Nanobody substitutions against an Alteromonadaceae sigma factor

The target is a sigma-70 family RNA polymerase sigma factor from Alteromonadaceae.

Target sequence: MDELSDELLMKRYANGDFAAFETLYKRNKGGVYRYLLRQLKQQNLAEELFQEVWSAVIDSASNYQQSAKFTTWLYRIARNKVIDQHRHLKVVSTVMADHDQVEIEDSSQDAQDRNDPPNSTSVQNDTPQQAHERAIQAEAITHCLEKLPKHQLDSFLLREESGLSLNDIAQILDVGLEAAKSRLKTAYKNLRSCLNQRDIRLKP

Starting nanobody, numbered sequentially from its first residue: QVQLQESGGGLVQPGGSLRLSCAASGDVSGILEAGWYRQSPGKQRELVATITRRGKTTHVYSVKGRFTISRENAKNAWYLQMNSLKPEDTGVYYCHALSLSSLSSWGQGTQVTVSS

Predicted structure:
């Protein structure tokens, strides 16, 4: 009974149907949270922006245009908050670097502590050995994702977490369809290469 | 989890005023929307007013201009100022909170009776 569109659920929520909001939230919360966490690499910051994304959804419910695809709109909000947060971090780093001209990009290498195996476990009946092996694979994927250039990571996360079509992803990124396709192709190639170097064998 | 406690209900003459209060405790930092609902005898619970974390308010048409929702962030509380009360405003008034951790949370309700 989850065949109601996200757009209809938003309309019902705007009229006071909180079960519609719960369905909408549960459907989308995992992807949005993982998108933010992978982009921000800090759990506290990801949790803060996660609240901000859903606060924006709630504020906009009465004005939401039903012709717009909700998931496209949702991830545009999330992406905009990530962009704003990176600008904020850049401003803070610039102020702190006025003394020493410290390189800003070195700080992104310290954000590998986000390994969340229970959240990414897809098999409910994993043995302890299988859970350990999945945790090793998840850690390797996280590491390799952190090495991607920001445009490639953004494209990859939008594809994997949002379930949006390539055309919708291109709209979020404000690029042409062929540019979005190229970014994704390169992101998958680089991810596969990194995982192969770590001896993680991807199955077709 | 969020716990909610209403106060301020009572018996009032038509044209009178009441101020309802809702105090929230527990995981209050996650509350994104607060509101007031009411239930008249034999009817379904209906929306009266909401206020979002960012301060955007909504009032249903039947109370617009007479009722005002407000919040006091420092106390984790919100209020419903009810003016020009009519007998049709009689019912049990419930505060409501929407959070991402608990989703919907409801108070126990406070009776408002408008009678001549």
């Amino acid at each position: 009974m989850d065949e109601l569109s996200d757009e209809l659920l938003m309309k019902r929520y705007a009229n006071g149907d909180f079960a519609a909001f719960e369905t909408l939230y549960k459907r989308n919360k995992g992807g949005v949270y993982r998108y933010l966490l992978r982009q921000l690499k800090q759990q506290n910051l990801a949790e803060e922006l996660f609240q901000e994304v859903w606060s924006a959804v709630i504020d906009s419910a009465s004005n939401y245009q039903q012709s717009a695809k909700f998931t496209t709109w949702l991830y545009r909000i999330a992406r905009n908050k990530v962009i704003d947060q990176h600008r904020h971090l850049k401003v803070v780093s610039t102020v702190m670097a006025d003394h020493d001209q410290v390189e800003i990009e070195d700080s992104s290498q310290d954000a590998q502590d986000r390994n969340d195996p229970p959240n990414s476990t897809s098999v409910q009946n994993d043995t302890p050995q299988q859970a350990h092996e999945r945790a090793i694979q998840a850690e390797a994927i996280t590491h390799c994702l952190e090495k991607l250039p920001k445009h490639q990571l953004d494209s990859f996360l939008l594809r994997e977490e949002s379930g949006l079509s390539l055309n919708d992803i291109a709209q979020i990124l404000d690029v042409g369809l062929e540019a979005a396709k190229s970014r994704l192709k390169t992101a998958y190639k680089n991810l596969r290469s990194c995982l192969n170097q770590r001896d993680i064998r991807l199955k077709p | 989890q969020v716990q909610l406690q209403e106060s301020g209900g009572g018996l009032v003459q038509p044209g009178g005023s009441l101020r309802l209060s809702c105090a929230a405790s527990g995981d209050v930092s996650g509350i994104l929307e607060a509101g007031w609902y009411r239930q008249s005898p034999g009817k379904q619970r209906e929306l009266v007013a909401t206020i979002t974390r960012r301060g955007k308010t909504t009032h249903v048409y039947s109370v617009k201009g007479r009722f005002t929702i407000s919040r006091e962030n420092a106390k984790n509380a919100w209020y419903l100022q009810m003016n020009s009360l009519k007998p049709e405003d009689t019912g049990v008034y419930y505060c409501h909170a929407l959070s991402l951790s608990s989703l919907s949370s409801w108070g126990q309700g406070t009776q408002v009776t408008v009678s001549s």

The structures and binding effects described here are plausible, but all are computed predictions and none is a measurement.

In round one, the Thr52→Asn, Leu100→Met, Ser104→Gly variant shows much poorer predicted binding than the parent sequence, our name for the best design so far, which stays in place. In the parent, Thr52 (CDR2) hydrogen-bonds to the target's Asp59, Leu100 (CDR3) sits among Phe21, Tyr25, Phe50, Gln51 and Trp54, and Ser104 (CDR3) only grazes Phe18 and Glu22. The model places the variant too uncertainly for its contacts to be read, so the cause stays open among the three.

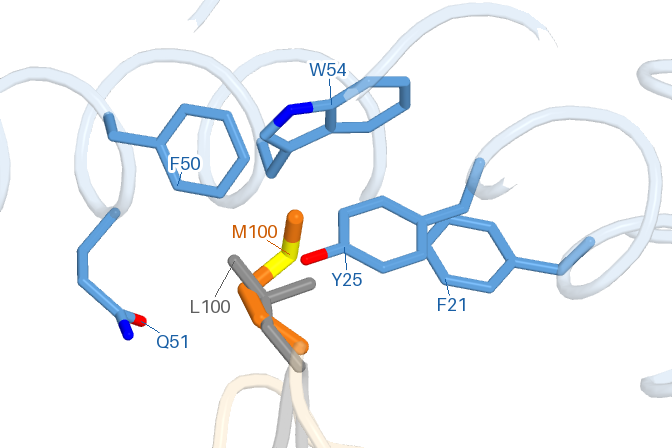
Leu100→Met laid onto the earlier design's pose, with the old side chain gray, the new one orange and target residues Phe21, Tyr25, Phe50, Gln51 and Trp54 blue. Throughout, dashed lines are the polar contacts of just the one model drawn; the description keeps to bonds found in a majority of the models.

In round two, in the presence of Leu103→Arg and Ser104→Arg, predicted binding to the target appears strongly diminished, and the parent sequence is kept. Leu103, in CDR3, rests against the target's Glu22 and Tyr25, beside the lightly used Ser104. The variant has no reliable pose. Arginine could in principle pair with Glu22, but two bulky charges side by side may suit the neighboring aromatic surface poorly.

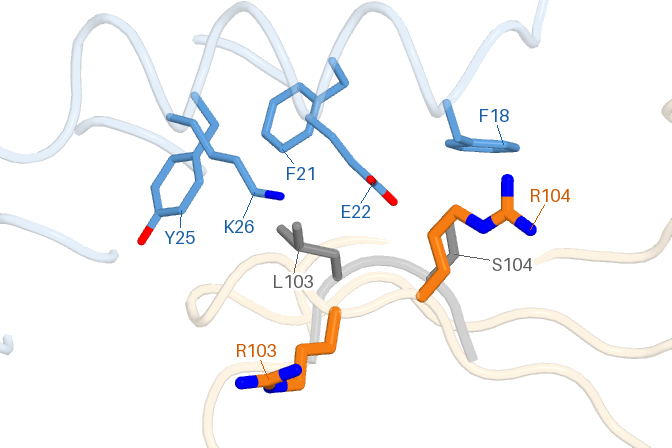
Leu103→Arg and Ser104→Arg laid onto the earlier design's pose, with target residues Phe18, Phe21, Glu22, Tyr25 and Lys26.

In round three, there is reason to expect that Ser29→Trp with Leu103→Tyr makes binding to the target stronger, and the pair becomes the new parent sequence. Ser29, in CDR1, has no lasting contact with the target; Trp29 lies against Phe50 and Gln51. At position 103, tyrosine keeps Glu22 and Tyr25 and adds Lys26. Thr52 loses some packing on Asp59 but keeps its hydrogen bond. The large aromatic at 29 probably helps by covering Phe50, though the two changes are not separated.

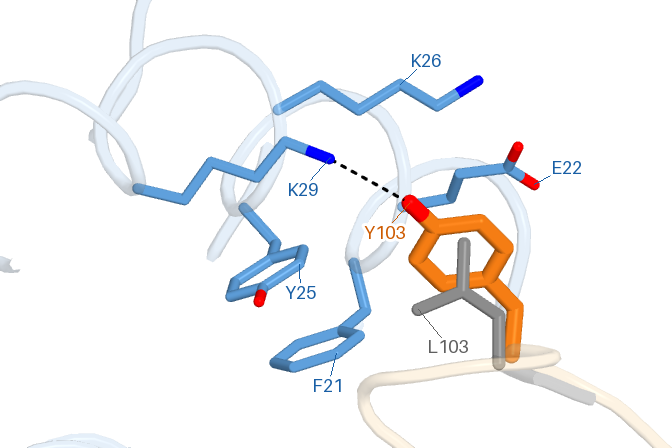
Leu103→Tyr, with target residues Phe21, Glu22, Tyr25, Lys26 and Lys29.

Round four, Thr52→Ala, Ser101→Arg and Tyr103→Met: probably a better binder, by prediction, and the new parent sequence. Ala52 gives up the hydrogen bond to Asp59 and merely grazes it. Residue 101, in CDR3, has no steady contact with the target before or after. Met103 keeps Glu22 and Tyr25 but drops Lys26. Elsewhere, the backbone of Leu100 gains a hydrogen bond to Tyr25, while Leu32 loses Ser55 and Lys56 loses its hydrogen bond to Ser62. These mixed contacts do not clearly explain the gain.

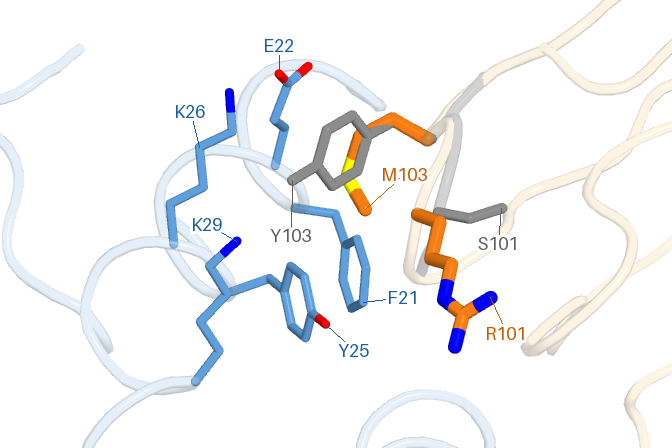
Tyr103→Met and Ser101→Arg, with target residues Phe21, Glu22, Tyr25, Lys26 and Lys29.

In round five, the Gly30→Asn, Leu98→Tyr, Met103→Gln variant shows much poorer predicted binding, and the parent sequence is kept. Gly30 (CDR1) offers a backbone hydrogen bond to the target's Gln51, Leu98 (CDR3) nestles against Tyr13, Phe18 and Phe21, and Met103 covers Glu22 and Tyr25. No dependable pose emerges for the variant. Tyrosine may be too large for leucine's place at 98, but any of the three could be responsible.

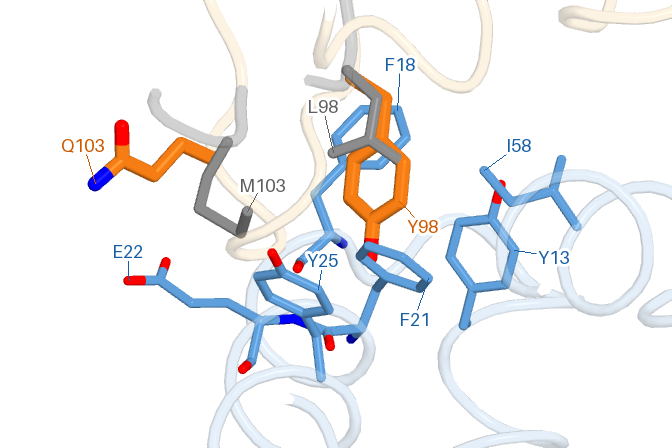
Leu98→Tyr and Met103→Gln laid onto the earlier design's pose, with target residues Tyr13, Phe18, Phe21, Glu22, Tyr25 and Ile58.

In round six, in the presence of Leu32→Met and Ala52→Thr, predicted binding to the target appears enhanced, and this variant becomes the parent sequence. Met32, in CDR1, keeps leucine's contacts with Gln51, Trp54 and Ile58 and adds Ser55. Thr52 restores the hydrogen bond to Asp59. Nearby, Arg54 packs against Asp59 and Lys56 regains its hydrogen bond to Ser62. The fuller set of contacts around Asp59 plausibly contributes, but the two substitutions cannot be ranked.

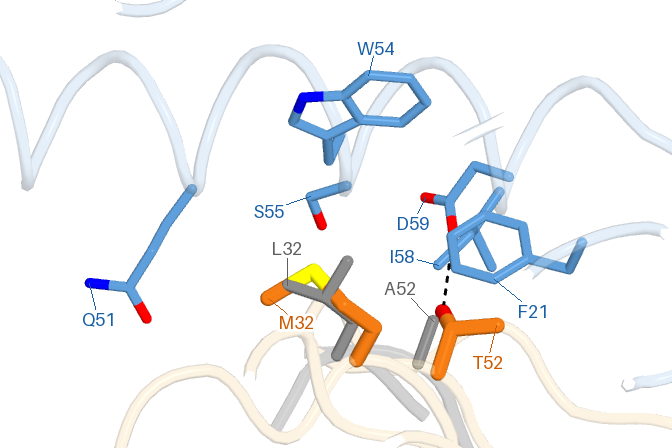
Leu32→Met and Ala52→Thr, with target residues Phe21, Gln51, Trp54, Ser55, Ile58 and Asp59.

In round seven, there is reason to expect that Arg54→Ser with Arg101→Tyr makes binding to the target weaker, so the parent sequence stays. Arg54, in CDR2, packs on Asp59, although the target's like-charged Lys81 is close by. Ser54 still hydrogen-bonds to Asp59, but it lacks the positive charge that suits this acidic residue, which may account for the loss. Position 101 again shows no steady contact with either side chain.

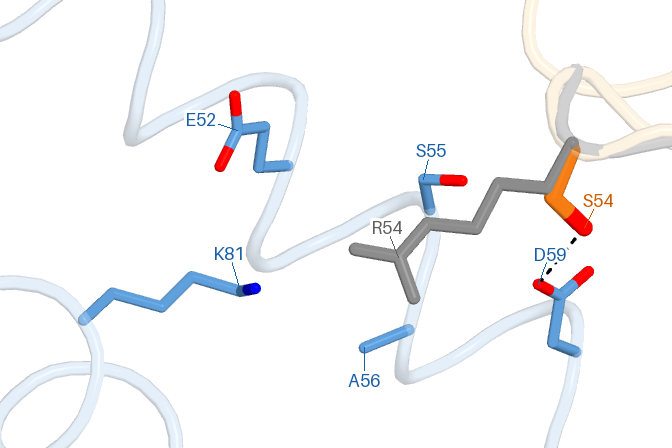
Arg54→Ser, with target residues Glu52, Ser55, Ala56, Asp59 and Lys81.

Round eight, Glu33→Lys and Arg53→Gly: probably a much worse binder, by prediction, and the parent sequence is kept. Glu33, in CDR1, just touches the target's Tyr13, Phe18 and Ile58; Lys33 packs on Ile58. Arg53, in CDR2, lies along Gln51, a contact that vanishes with glycine, presumably because no side chain remains to make it. Arg54 also loses its packing on Asp59. The shares of the two substitutions are unresolved.

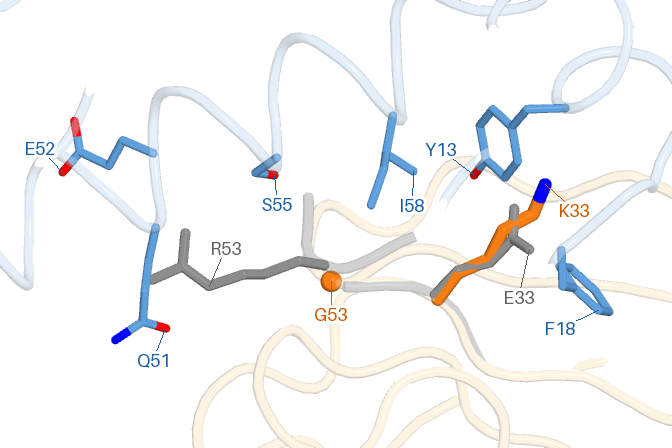
Glu33→Lys and Arg53→Gly, with target residues Tyr13, Phe18, Gln51, Glu52, Ser55 and Ile58.

In round nine, the Met32→Asn, Arg53→Lys variant shows much poorer predicted binding, and the parent sequence is kept. Asn32 gains a hydrogen bond to Ser55 and keeps Ile58, but gives up Gln51 and Trp54. Lys53 loses Gln51 and only brushes Ser55. Leu98 also loses Phe18, and the Leu100 backbone its hydrogen bond to Tyr25. A likely factor is that short, polar asparagine covers Trp54 less well than methionine.

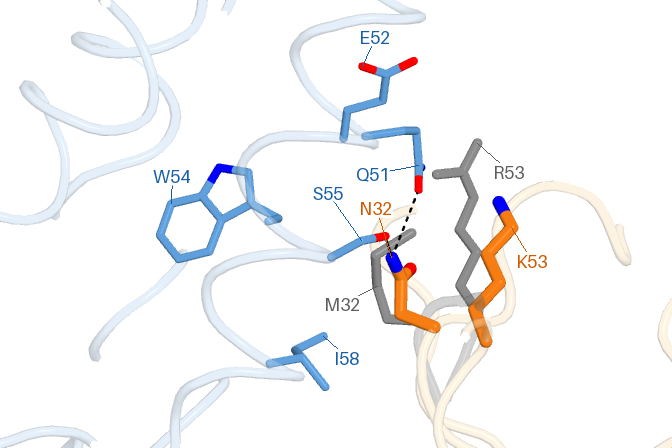
Met32→Asn and Arg53→Lys, with target residues Gln51, Glu52, Trp54, Ser55 and Ile58.

In round ten, in the presence of Gly30→Asp and Ser104→Lys, predicted binding to the target appears strongly diminished, and the parent sequence remains. Asp30 loses the backbone hydrogen bond to Gln51, while Lys104 still packs on Phe18 as serine does. Glu33 gains a hydrogen bond to Tyr13 and packing on Ile58, yet Met32 loses Trp54, Arg53 loses Gln51 and the Leu100 backbone loses Tyr25. Any side chain at 30 is bulkier than glycine's, which may disturb this close approach.

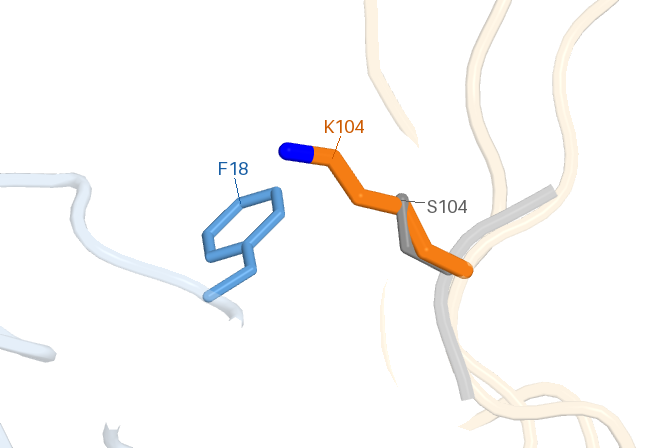
Ser104→Lys, with target residue Phe18.

In round eleven, there is reason to expect that Gly30→Ser with Ser104→Gly makes binding to the target much weaker, so the parent sequence stays. Ser30 has no steady contact with the target, and Gly104 only skims Phe18. Again Glu33 gains Tyr13 and Ile58 while Met32 loses Trp54 and Arg53 loses Gln51. Even a small side chain at 30 may be too much, though the change at 104 could matter as well.

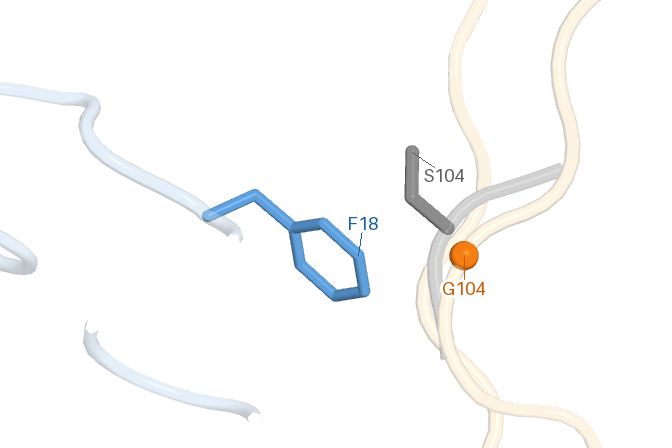
Ser104→Gly, with target residue Phe18.

Round twelve, Gly30→Asp, Arg54→Tyr and Leu100→Glu: probably a much worse binder, by prediction, and the parent sequence is kept. The variant's placement is too unsure to read. Glutamate at 100 would put a negative charge among Phe21, Tyr25, Phe50 and Trp54, a plausible problem, but tyrosine at 54 also removes the positive charge facing Asp59.

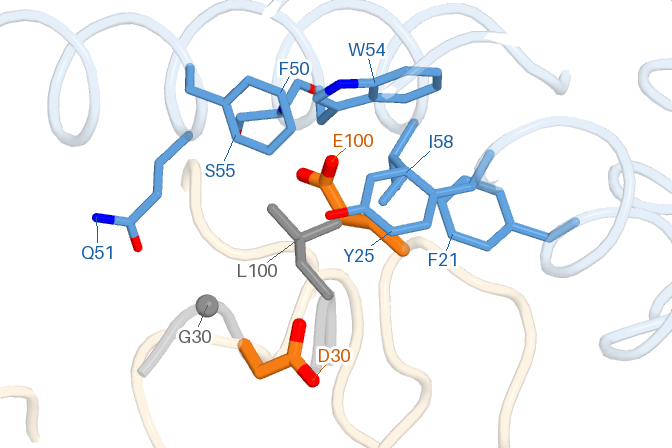
Leu100→Glu and Gly30→Asp laid onto the earlier design's pose, with target residues Phe21, Tyr25, Phe50, Gln51, Trp54, Ser55 and Ile58.

In round thirteen, the Leu100→Phe, Arg101→Ile variant shows much poorer predicted binding, and the parent sequence is kept. No trustworthy pose is available. Phenylalanine is hydrophobic like leucine but larger, so size may be the difficulty at 100; the change at 101 clouds the reading.

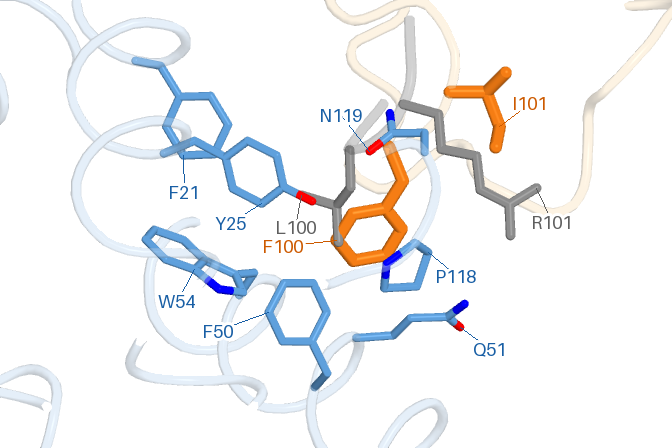
Leu100→Phe and Arg101→Ile, with target residues Phe21, Tyr25, Phe50, Gln51, Trp54, Pro118 and Asn119.

In round fourteen, in the presence of Gly30→Thr and Ser104→Asn, predicted binding to the target appears strongly diminished, and the parent sequence remains. The pose is again unreliable. Both new side chains are larger than those they replace, which may crowd the contacts with Gln51 and Phe18.

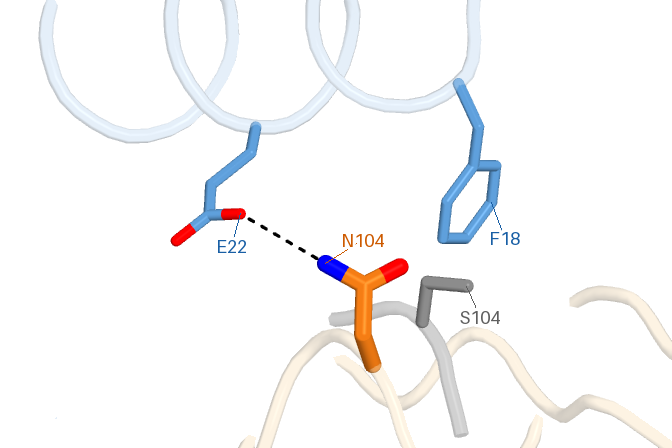
Ser104→Asn, with target residues Phe18 and Glu22.

In round fifteen, there is reason to expect that Glu33→Asp with Leu98→Ala makes binding to the target much weaker, so the parent sequence stays. Asp33 gains a hydrogen bond to Tyr13, but Ala98 loses Tyr13, Phe18 and Phe21, probably because it is too short to fill leucine's place. Lys56 also loses its packing on Asp59 and its bond to Ser62, and Leu100 loses Phe21.

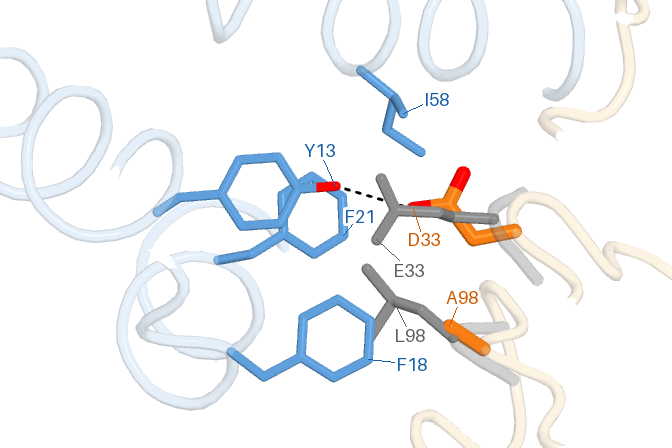
Glu33→Asp and Leu98→Ala, with target residues Tyr13, Phe18, Phe21 and Ile58.

The best design overall is therefore the round six variant, predicted to bind far better than the starting nanobody. It differs from the start by Trp29, Met32, Arg101 and Met103.

Final nanobody: QVQLQESGGGLVQPGGSLRLSCAASGDVWGIMEAGWYRQSPGKQRELVATITRRGKTTHVYSVKGRFTISRENAKNAWYLQMNSLKPEDTGVYYCHALSLRSMSSWGQGTQVTVSS

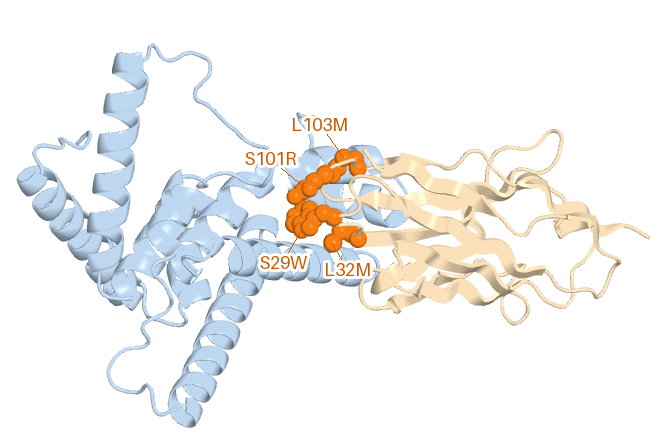
The whole final complex, with the target pale blue, the binder pale orange and the side chains that differ from the start shown as orange spheres.

What does this target want from a binder? The predictions favor a hydrophobic core in CDR3. Leucine at 98 and 100 meets the target's aromatic cluster, and every replacement tried there fares much worse, though always in company. Position 103 appears in improved designs as tyrosine or methionine, while the arginine and glutamine variants do poorly. In CDR1, tryptophan at 29 covers Phe50, methionine at 32 covers Trp54, and glycine at 30 brings its backbone to Gln51. In CDR2, arginine at 53 reaches Gln51, and positive side chains at 54 and 56 suit Asp59, although 56 is never varied. Position 52 is less certain, since both alanine and threonine occur in improving rounds. The predictions advise against polar or charged side chains in the hydrophobic core, any side chain at 30, and changes to serine at 104, with the caution that no substitution here is tested alone.